Interviewer: What surface of the target does the binder cover?

Designer: A largely helical face of an antibiotic biosynthesis monooxygenase from Alphaproteobacteria, where alanines, leucines and an isoleucine form a nonpolar patch with charged residues at its edge. All structures and binding outcomes here come from computation, not experiment.

Interviewer: The target sequence is: MILERALITVKPGQAEAFKAAFALARPHIEGSKGCRKVEMRPGIENPEDFLLLVWWDMLEDHTVGFRQSDAFTQWRAILGPLFAAPPAVVHHEEPL

The starting antibody Fv is: VH: QVQLVQSGAEVKKPGASVKVSCRASGYSVTKHFTSWVRQAPGQGLEWMGWIASRDGYSDYSQKLQGRVTMTTDTSTNTVYMELRTLQSDDTAVYYCARSTFRVVGGNIIIENDVWGQGTTVTVSS VL: DVVMTQSPLSLPVTLGQPASISCRSSQSVDPNDVLTDLNWFQQGPGQSPRRLIYKVSNRASGVPDRFSGSGSGTDFTLKISRVEAEDVGVYYCMQLRALRWTFGGGTKVEIK

Co-folded model of the target and the binder:
């Protein structure tokens, strides 16, 4: 199991819209093959920054499976207009 | 067939609580939002809030924040709206509605196409 | 806080004649913004509300083409080209913003 970590900055004044948009977008990623858990955390220091954490069975479930799916197309259509910049995405192995 | 069936009329005293049920058939409540709207006698429509039944996330109108709670029973495919500390001006017909969305050509369309029949709640001393 | 103001409050109309209902928002509404919309609803006597118009000007499924919506910015209009007996009821504009709803006060359409 691996962890996707995405740092998301939304457009100025759009934090509440982003929270609502995530409620709409969430089923698309949660329904994807290999997706175990999804968390979206608003930033404390900068409320327009968000931390997305996604637990995947395998790296390719995210980077190939989800990213090439109709579900990703829907996810991007809902959330993408609210991004100030492309999300910064990295992956992590199991905890020590 | 897609439909929403609400619980029957209720008569309450000021200070009591009411819990209205909204049972869905023909679809799973966990795949959509359920929105609640009320209408006092002779008055317009007032939005109360919605619940995303998959994760229990909800948003309420500022006026009702702190007095309203929306919940889901997935085993019965039913959404509940509870309004506490009832006052006489809470007398209304209470509606639930399914809220869905779809993406068409890069646009997001939010549909409120299925409504319950309404539940009359009367608050009298 | 968004306020939606409808006019007129009451609209008596002769069968077959046009009707026009105005809705003004205290804040600009751009239906191209994410999770932002301007809807019109119809509510017949003793009935649940029914959606007529979404995204300012699009008719919902099953809505007759005598209904049309228009407007931009803060000013929006619902028109009925020829009022029929079944059109009696109360009409509401509704602004959706970040999934929060704000209704106008309603316009009662009656046959005179």
């Amino acid at each position: 199991m691996i962890l996707e970590r995405a740092l998301i900055t939304v457009k100025p004044g759009q934090a509440e819209a982003f929270k609502a948009a995530f409620a709409l977008a969430r089923p698309h990623i949660e329904g994807s093959k290999g997706c175990r858990k999804v968390e979206m955390r608003p930033g404390i220091e900068n409320p327009e920054d968000f931390l997305l954490l996604v637990w995947w069975d395998m790296l390719e479930d995210h980077t190939v499976g989800f990213r090439q799916s109709d579900a990703f197309t829907q996810w991007r259509a809902i959330l993408g207009p609210l991004f100030a910049a492309p999300p910064a995405v990295v992956h992590h192995e199991e905890p020590l | 067939q897609v439909q929403l069936v609400q619980s029957g009329a209720e008569v309450k005293k000021p200070g009591a609580s009411v819990k209205v049920s909204c049972r869905a058939s023909g679809y799973s409540v966990t795949k959509h939002f359920t929105s609640w709207v009320r209408q006092a006698p002779g008055q317009g429509l007032e939005w109360m809030g919605w619940i995303a039944s998959r994760d229990g996330y909800s948003d309420y109108s500022q006026k009702l924040q702190g007095r309203v709670t929306m919940t889901t029973d997935t085993s019965t495919n039913t959404v509940y709206m509870e309004l506490r500390t009832l006052q006489s001006d809470d007398t209304a017909v209470y509606y639930c509605a399914r809220s869905t969305f779809r993406v068409v050509g890069g646009n997001i369309i939010i549909e409120n196409d299925v409504w319950g029949q309404g539940t009359t709640v009367t608050v009298s001393s | 806080d968004v306020v939606m103001t409808q006019s007129p409050l009451s609209l008596p109309v002769t069968l077959g004649q046009p009707a026009s209902i105005s809705c003004r928002s205290s804040q600009s509404v751009d239906p191209n913004d994410v999770l932002t919309d301007l809807n019109w609803f119809q509510q017949g006597p003793g009935q649940s509300p029914r959606r007529l118009i979404y995204k300012v000007s699009n008719r919902a499924s099953g809505v007759p083409d005598r209904f049309s919506g228009s407007g931009s910015g803060t000013d929006f209009t619902l028109k009925i080209s020829r009022v029929e007996a079944e059109d009696v009821g109360v009409y509401y504009c509704m602004q959706l913003r970040a999934l929060r709803w704000t209704f106008g006060g309603g316009t009662k359409v009656e046959i005179k």

How do they meet?

Designer: Numbering runs sequentially along each chain, with H: marking the heavy chain, L: the light, and no prefix the target. Nonpolar side chains from both antibody chains cover the stretch from Ala17 to Leu24 and the neighbouring region around Ile78. The CDR-H2 loop forms salt bridges with Arg26 and Glu30.

Interviewer: The first round combines H:p.Phe33Trp and L:p.Leu99Tyr. What do they replace?

Designer: H:Phe33, in CDR-H1, rests on Ala23 and Leu24, and L:Leu99, in CDR-L3, on Ala20 and Leu24. The modelled interface deteriorates, and the variant has no reliable placement on the target. Larger rings may crowd the helix, though either edit could be responsible.

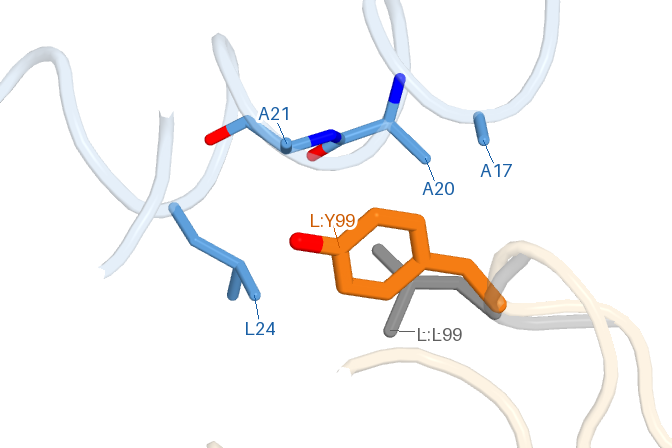
L:p.Leu99Tyr, overlaid on the earlier pose near Ala17, Ala20, Ala21 and Leu24, with the old side chain gray, the new one orange and target residues blue. Only one of the repeated predictions is pictured each time, with dashes for its possible hydrogen bonds; some don't hold up in repeat predictions, and the text doesn't count them.

Interviewer: What about H:p.Arg54Ser alone?

Designer: H:Arg54 lies against Glu30 and forms a salt bridge with it. With serine, the modelled interface deteriorates and the pose becomes uncertain. Serine is short and uncharged, so the starting design may depend on that bridge.

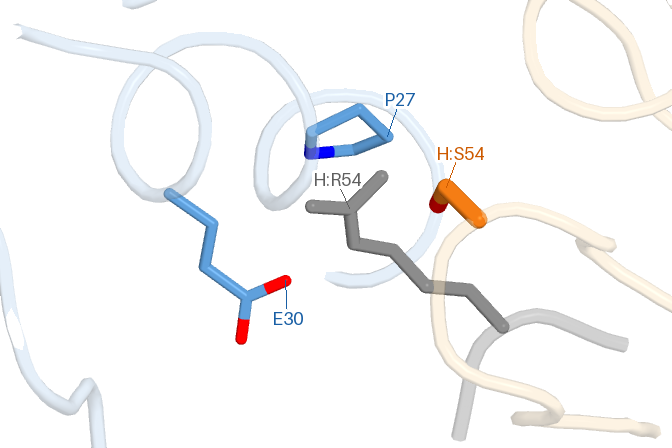
H:p.Arg54Ser beside Pro27 and Glu30.

Interviewer: And H:p.Phe33Lys with L:p.Leu99Ala?

Designer: These again replace the side chains covering Ala20, Ala23 and Leu24. The modelled interface deteriorates, leaving no trustworthy pose. Lysine brings charge to a nonpolar patch and alanine covers less of it, and either could be costly.

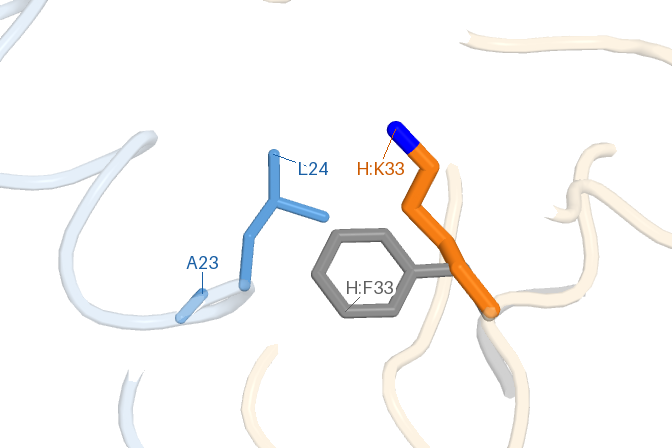
H:p.Phe33Lys, overlaid on the earlier pose near Ala23 and Leu24.

Interviewer: How do H:p.Val103Leu and L:p.Leu35Phe fare?

Designer: H:Val103, in CDR-H3, touches Gln74 and Ala77, while L:Leu35, in CDR-L1, lies over Ala20 and Ala21. Together they make the modelled interface deteriorate, with no dependable binding arrangement. Both stay hydrophobic but add bulk, which suggests a problem of fit at one site or both.

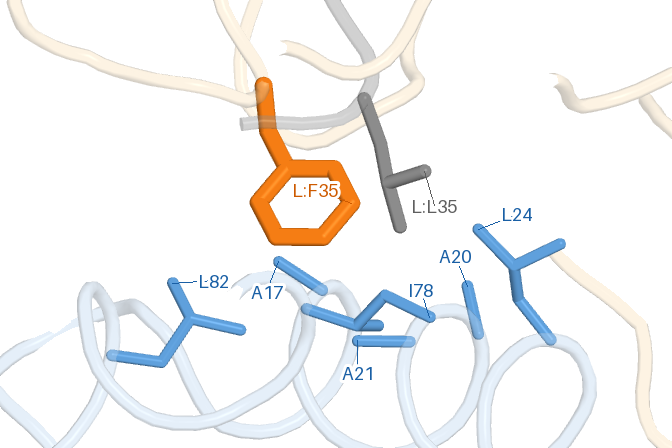
L:p.Leu35Phe among Ala17, Ala20, Ala21, Leu24, Ile78 and Leu82.

Interviewer: What happens with H:p.Lys31Leu?

Designer: H:Lys31, in CDR-H1, has no consistent contact with the target. The modelled interface deteriorates nonetheless, and the pose is again unreliable. The contacts don't explain why.

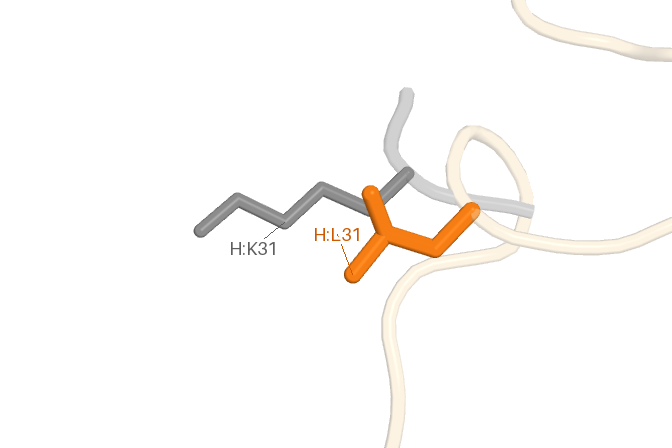
H:p.Lys31Leu, with no target residue near enough to draw.

Interviewer: Next, H:p.Phe33Tyr with H:p.Phe101Glu?

Designer: H:Phe33 covers Ala23 and Leu24, and H:Phe101, in CDR-H3, spans Leu24 and Ile78. Here the modelled interface deteriorates, and no convincing pose emerges. Burying a carboxylate between hydrophobic side chains is a plausible cause, but the tyrosine may contribute. We still have the starting design as the best so far.

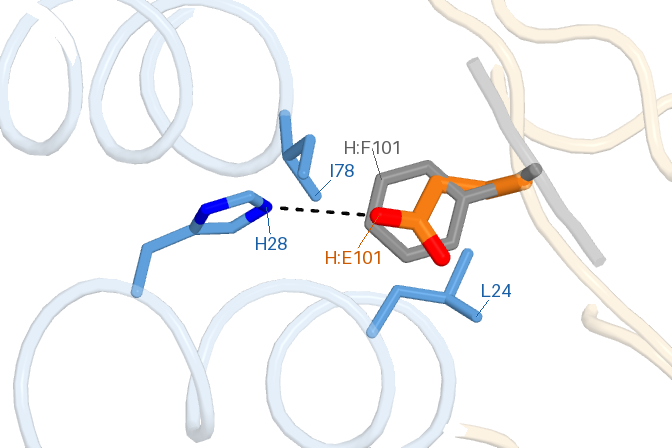
H:p.Phe101Glu near Leu24, His28 and Ile78.

Interviewer: What of H:p.Arg54Lys with L:p.Ala98Leu?

Designer: H:Arg54 holds the bridge to Glu30, and L:Ala98, in CDR-L3, touches Ala17. The modelled interface improves, making this the best design so far. L:Leu98 reaches Glu16 as well as Ala17, while H:Lys54 makes no lasting contact. Elsewhere, H:Tyr57 gains Arg26, H:Ile108 gains Leu24, and H:Asp55 loses its salt bridge with Arg26. Broader packing may outweigh the lost bridges, though the two edits can't be judged separately.

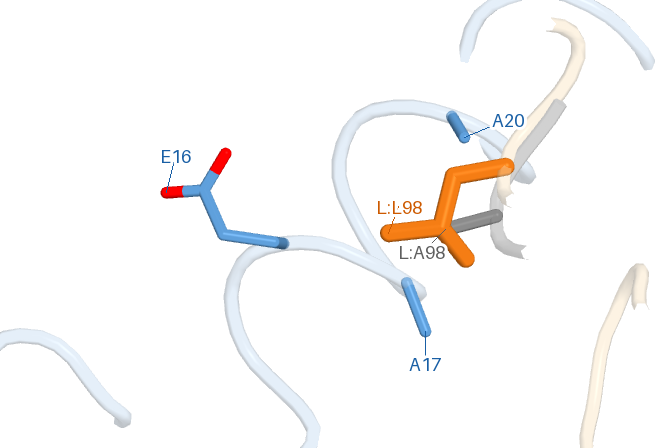
L:p.Ala98Leu beside Glu16, Ala17 and Ala20.

Interviewer: On that design, what do H:p.Asp55Ser and H:p.Tyr57Glu do?

Designer: Both sit in CDR-H2, where H:Asp55 now has no stable partner and H:Tyr57 lies against Phe22, Ala23 and Arg26. The modelled interface improves, so both are kept. H:Ser55 meets Arg26, H:Glu57 retains only Ala23, and H:Lys54 now touches Pro27. Perhaps the loop settles better with less bulk and its negative charge moved, but neither edit can take sole credit.

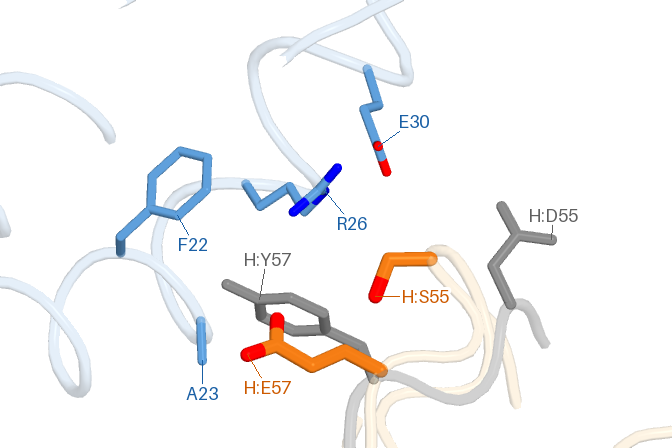
H:p.Tyr57Glu and H:p.Asp55Ser near Phe22, Ala23, Arg26 and Glu30.

Interviewer: And then H:p.Lys54Ser?

Designer: H:Lys54 rests on Pro27, with no bridge to Glu30. With this edit the modelled interface improves, and it joins the best design so far. H:Ser54 keeps the Pro27 contact, apparently without needing a long, charged side chain. Serine here was unfavorable in the starting design, where it displaced a salt bridge. Now there is none to lose, and the neighbouring residues have changed, which may explain the reversal.

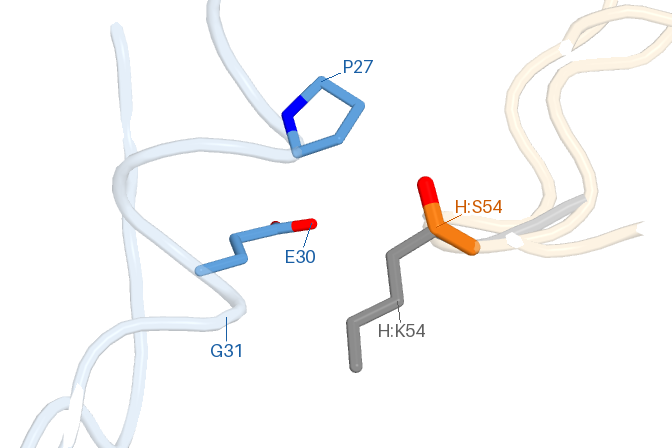
H:p.Lys54Ser beside Pro27, Glu30 and Gly31.

Interviewer: What comes of pairing L:p.Leu35Phe with L:p.Leu99Trp?

Designer: Both leucines lie on Ala20 and Leu24, and L:Leu35 also touches Ala21. The modelled interface deteriorates sharply, and no credible pose remains. Their flexible side chains probably fit this helix more closely than large, rigid rings can. That agrees with the earlier aromatic edits at these positions, although none was tried alone.

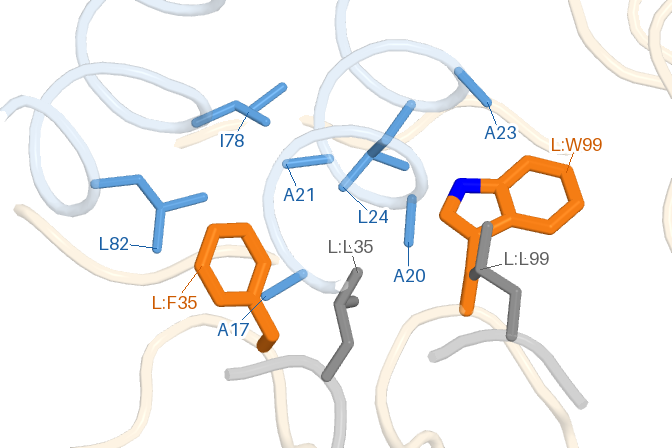
L:p.Leu35Phe and L:p.Leu99Trp among Ala17, Ala20, Ala21, Ala23, Leu24, Ile78 and Leu82.

Interviewer: How about H:p.Phe101Tyr?

Designer: The H:Phe101 ring sits against Leu24 and Ile78. The modelled interface improves, giving a new best design so far. H:Tyr101 preserves that packing and adds a hydrogen bond to His28. The likely lesson is that polarity helps here when it comes on a ring that still covers the hydrophobic patch, something the earlier glutamate could not offer.

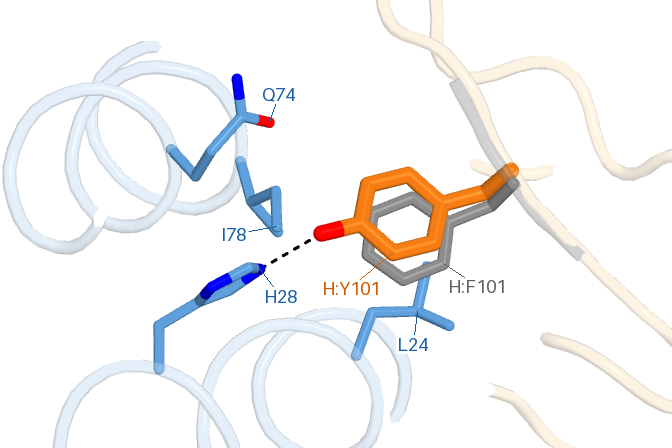
H:p.Phe101Tyr near Leu24, His28, Gln74 and Ile78.

Interviewer: What follows from H:p.Asn107Leu and L:p.Val34Pro?

Designer: H:Asn107, in CDR-H3, has no regular target contact, while L:Val34, in CDR-L1, touches Ala17 and Leu82. The modelled interface deteriorates, so neither is kept. H:Leu107 finds no partner, L:Pro34 keeps only Leu82, and its neighbour L:Leu35 loses Leu24. Proline restricts the backbone and may distort the loop, though the heavy-chain edit could also matter.

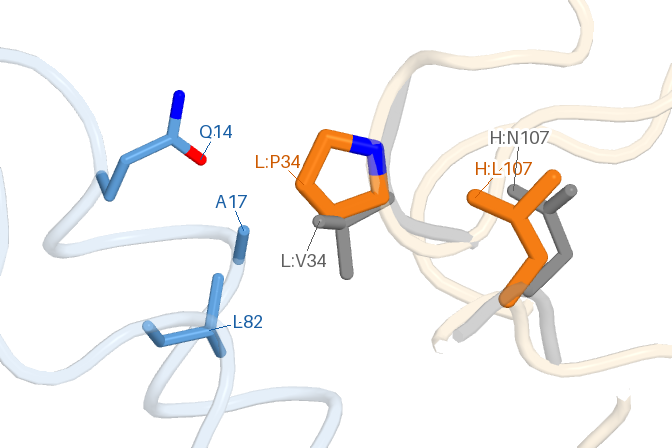
L:p.Val34Pro and H:p.Asn107Leu, with Gln14, Ala17 and Leu82.

Interviewer: And H:p.Asn112Met with L:p.Pro31Val?

Designer: Neither H:Asn112, in CDR-H3, nor L:Pro31, in CDR-L1, consistently touches the target. Even so, the modelled interface deteriorates by a wide margin. The replacements make no steady contact either, and H:Glu57 loses Ala23. That seems too little to explain the drop, so one or both original residues may help shape the loops.

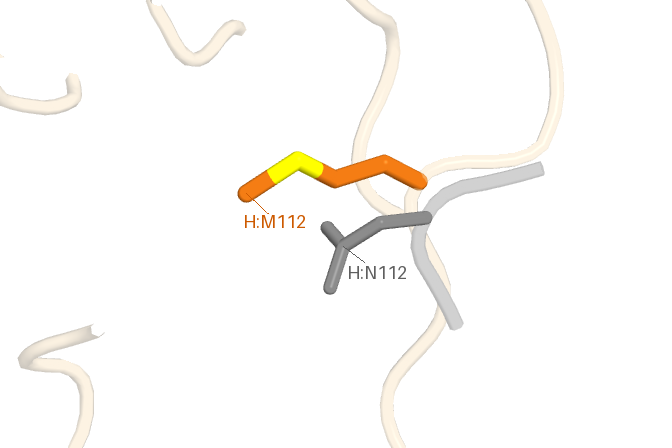
H:p.Asn112Met, with no target residue near enough to draw.

Interviewer: What does H:p.Gly106Asn do?

Designer: H:Gly106, in CDR-H3, has no persistent target contact. The modelled interface is essentially unchanged, and glycine stays. H:Asn106 does reach Pro81, but that peripheral contact appears to add little.

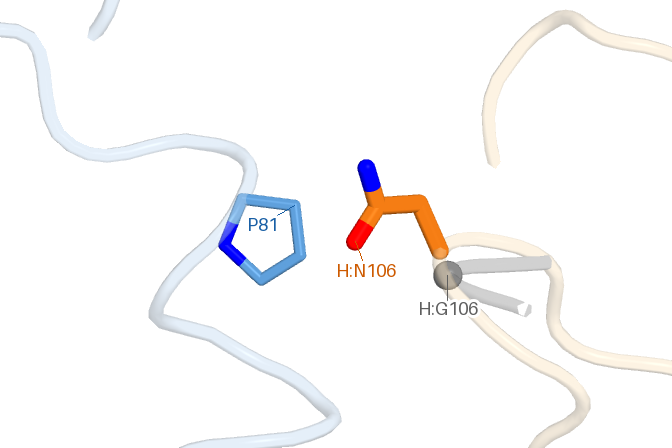
H:p.Gly106Asn beside Pro81.

Interviewer: What about H:p.Ser58Thr with L:p.Val34Pro?

Designer: H:Ser58, in CDR-H2, has no settled partner on the target, and L:Val34 touches Ala17 and Leu82. The modelled interface deteriorates markedly. Neither new residue holds a contact. L:Leu35 gains Ala17 but loses Leu24, and H:Trp50 loses Ala23. Both proline variants draw L:Leu35 off Leu24, hinting at a disturbed CDR-L1, although threonine may share the blame.

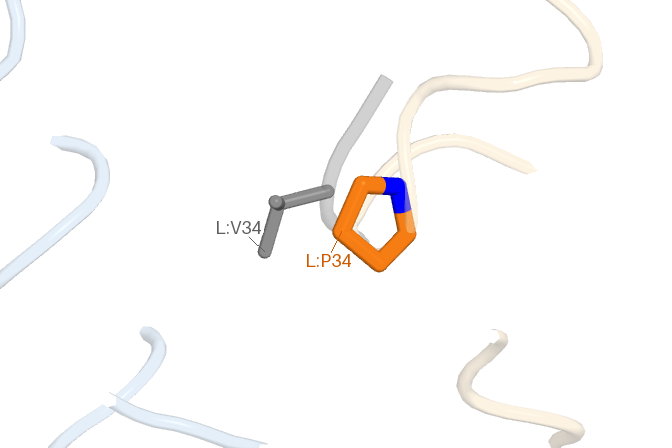
L:p.Val34Pro, with the old binder overlaid on the new pose and no target residue near enough to draw.

Interviewer: Which design comes out best overall?

Designer: The one reached on adding H:p.Phe101Tyr. Relative to the start, it also carries H:p.Arg54Ser, H:p.Asp55Ser, H:p.Tyr57Glu and L:p.Ala98Leu. Its modelled interface improves greatly on the original and is predicted with confidence, including a salt bridge between H:Glu57 and Arg26.

Its sequence is: VH: QVQLVQSGAEVKKPGASVKVSCRASGYSVTKHFTSWVRQAPGQGLEWMGWIASSSGESDYSQKLQGRVTMTTDTSTNTVYMELRTLQSDDTAVYYCARSTYRVVGGNIIIENDVWGQGTTVTVSS VL: DVVMTQSPLSLPVTLGQPASISCRSSQSVDPNDVLTDLNWFQQGPGQSPRRLIYKVSNRASGVPDRFSGSGSGTDFTLKISRVEAEDVGVYYCMQLRLLRWTFGGGTKVEIK

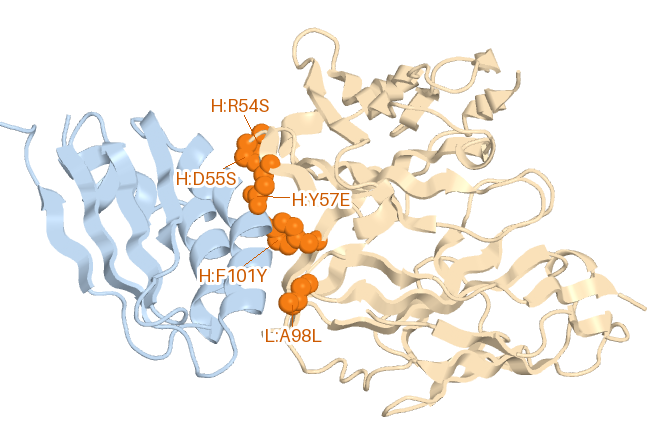
The final complex, with the target pale blue, the binder pale orange and side chains that differ from the start as orange spheres.

Interviewer: So what does this target want from a binder?

Designer: The predictions favor close, nonpolar coverage of Leu24 and its surroundings. That comes from H:Phe33 and H:Trp50 by Ala23, L:Leu35 and L:Leu99 by Ala20, and H:Ile108 and H:Ile110 on Leu24 itself. At H:101 they favor tyrosine, covering Leu24 and Ile78 while hydrogen-bonding to His28. Aliphatic side chains extend the patch, with H:Val103 on Ala77, L:Val34 on Ala17 and Leu82, and L:Leu98 on Glu16 and Ala17.

At the edge by Arg26 and Pro27, they favor small serines at H:54 and H:55 in combination with glutamate at H:57. The bridge to Glu30 is dispensable in that setting.

They disfavor charge in the nonpolar centre, aromatic rings at L:35 and L:99, and proline at L:34, though all of that rests on paired edits. They also suggest caution with loop residues that make no contact, since hydrophobic replacements there brought no predicted gain and sometimes a large loss.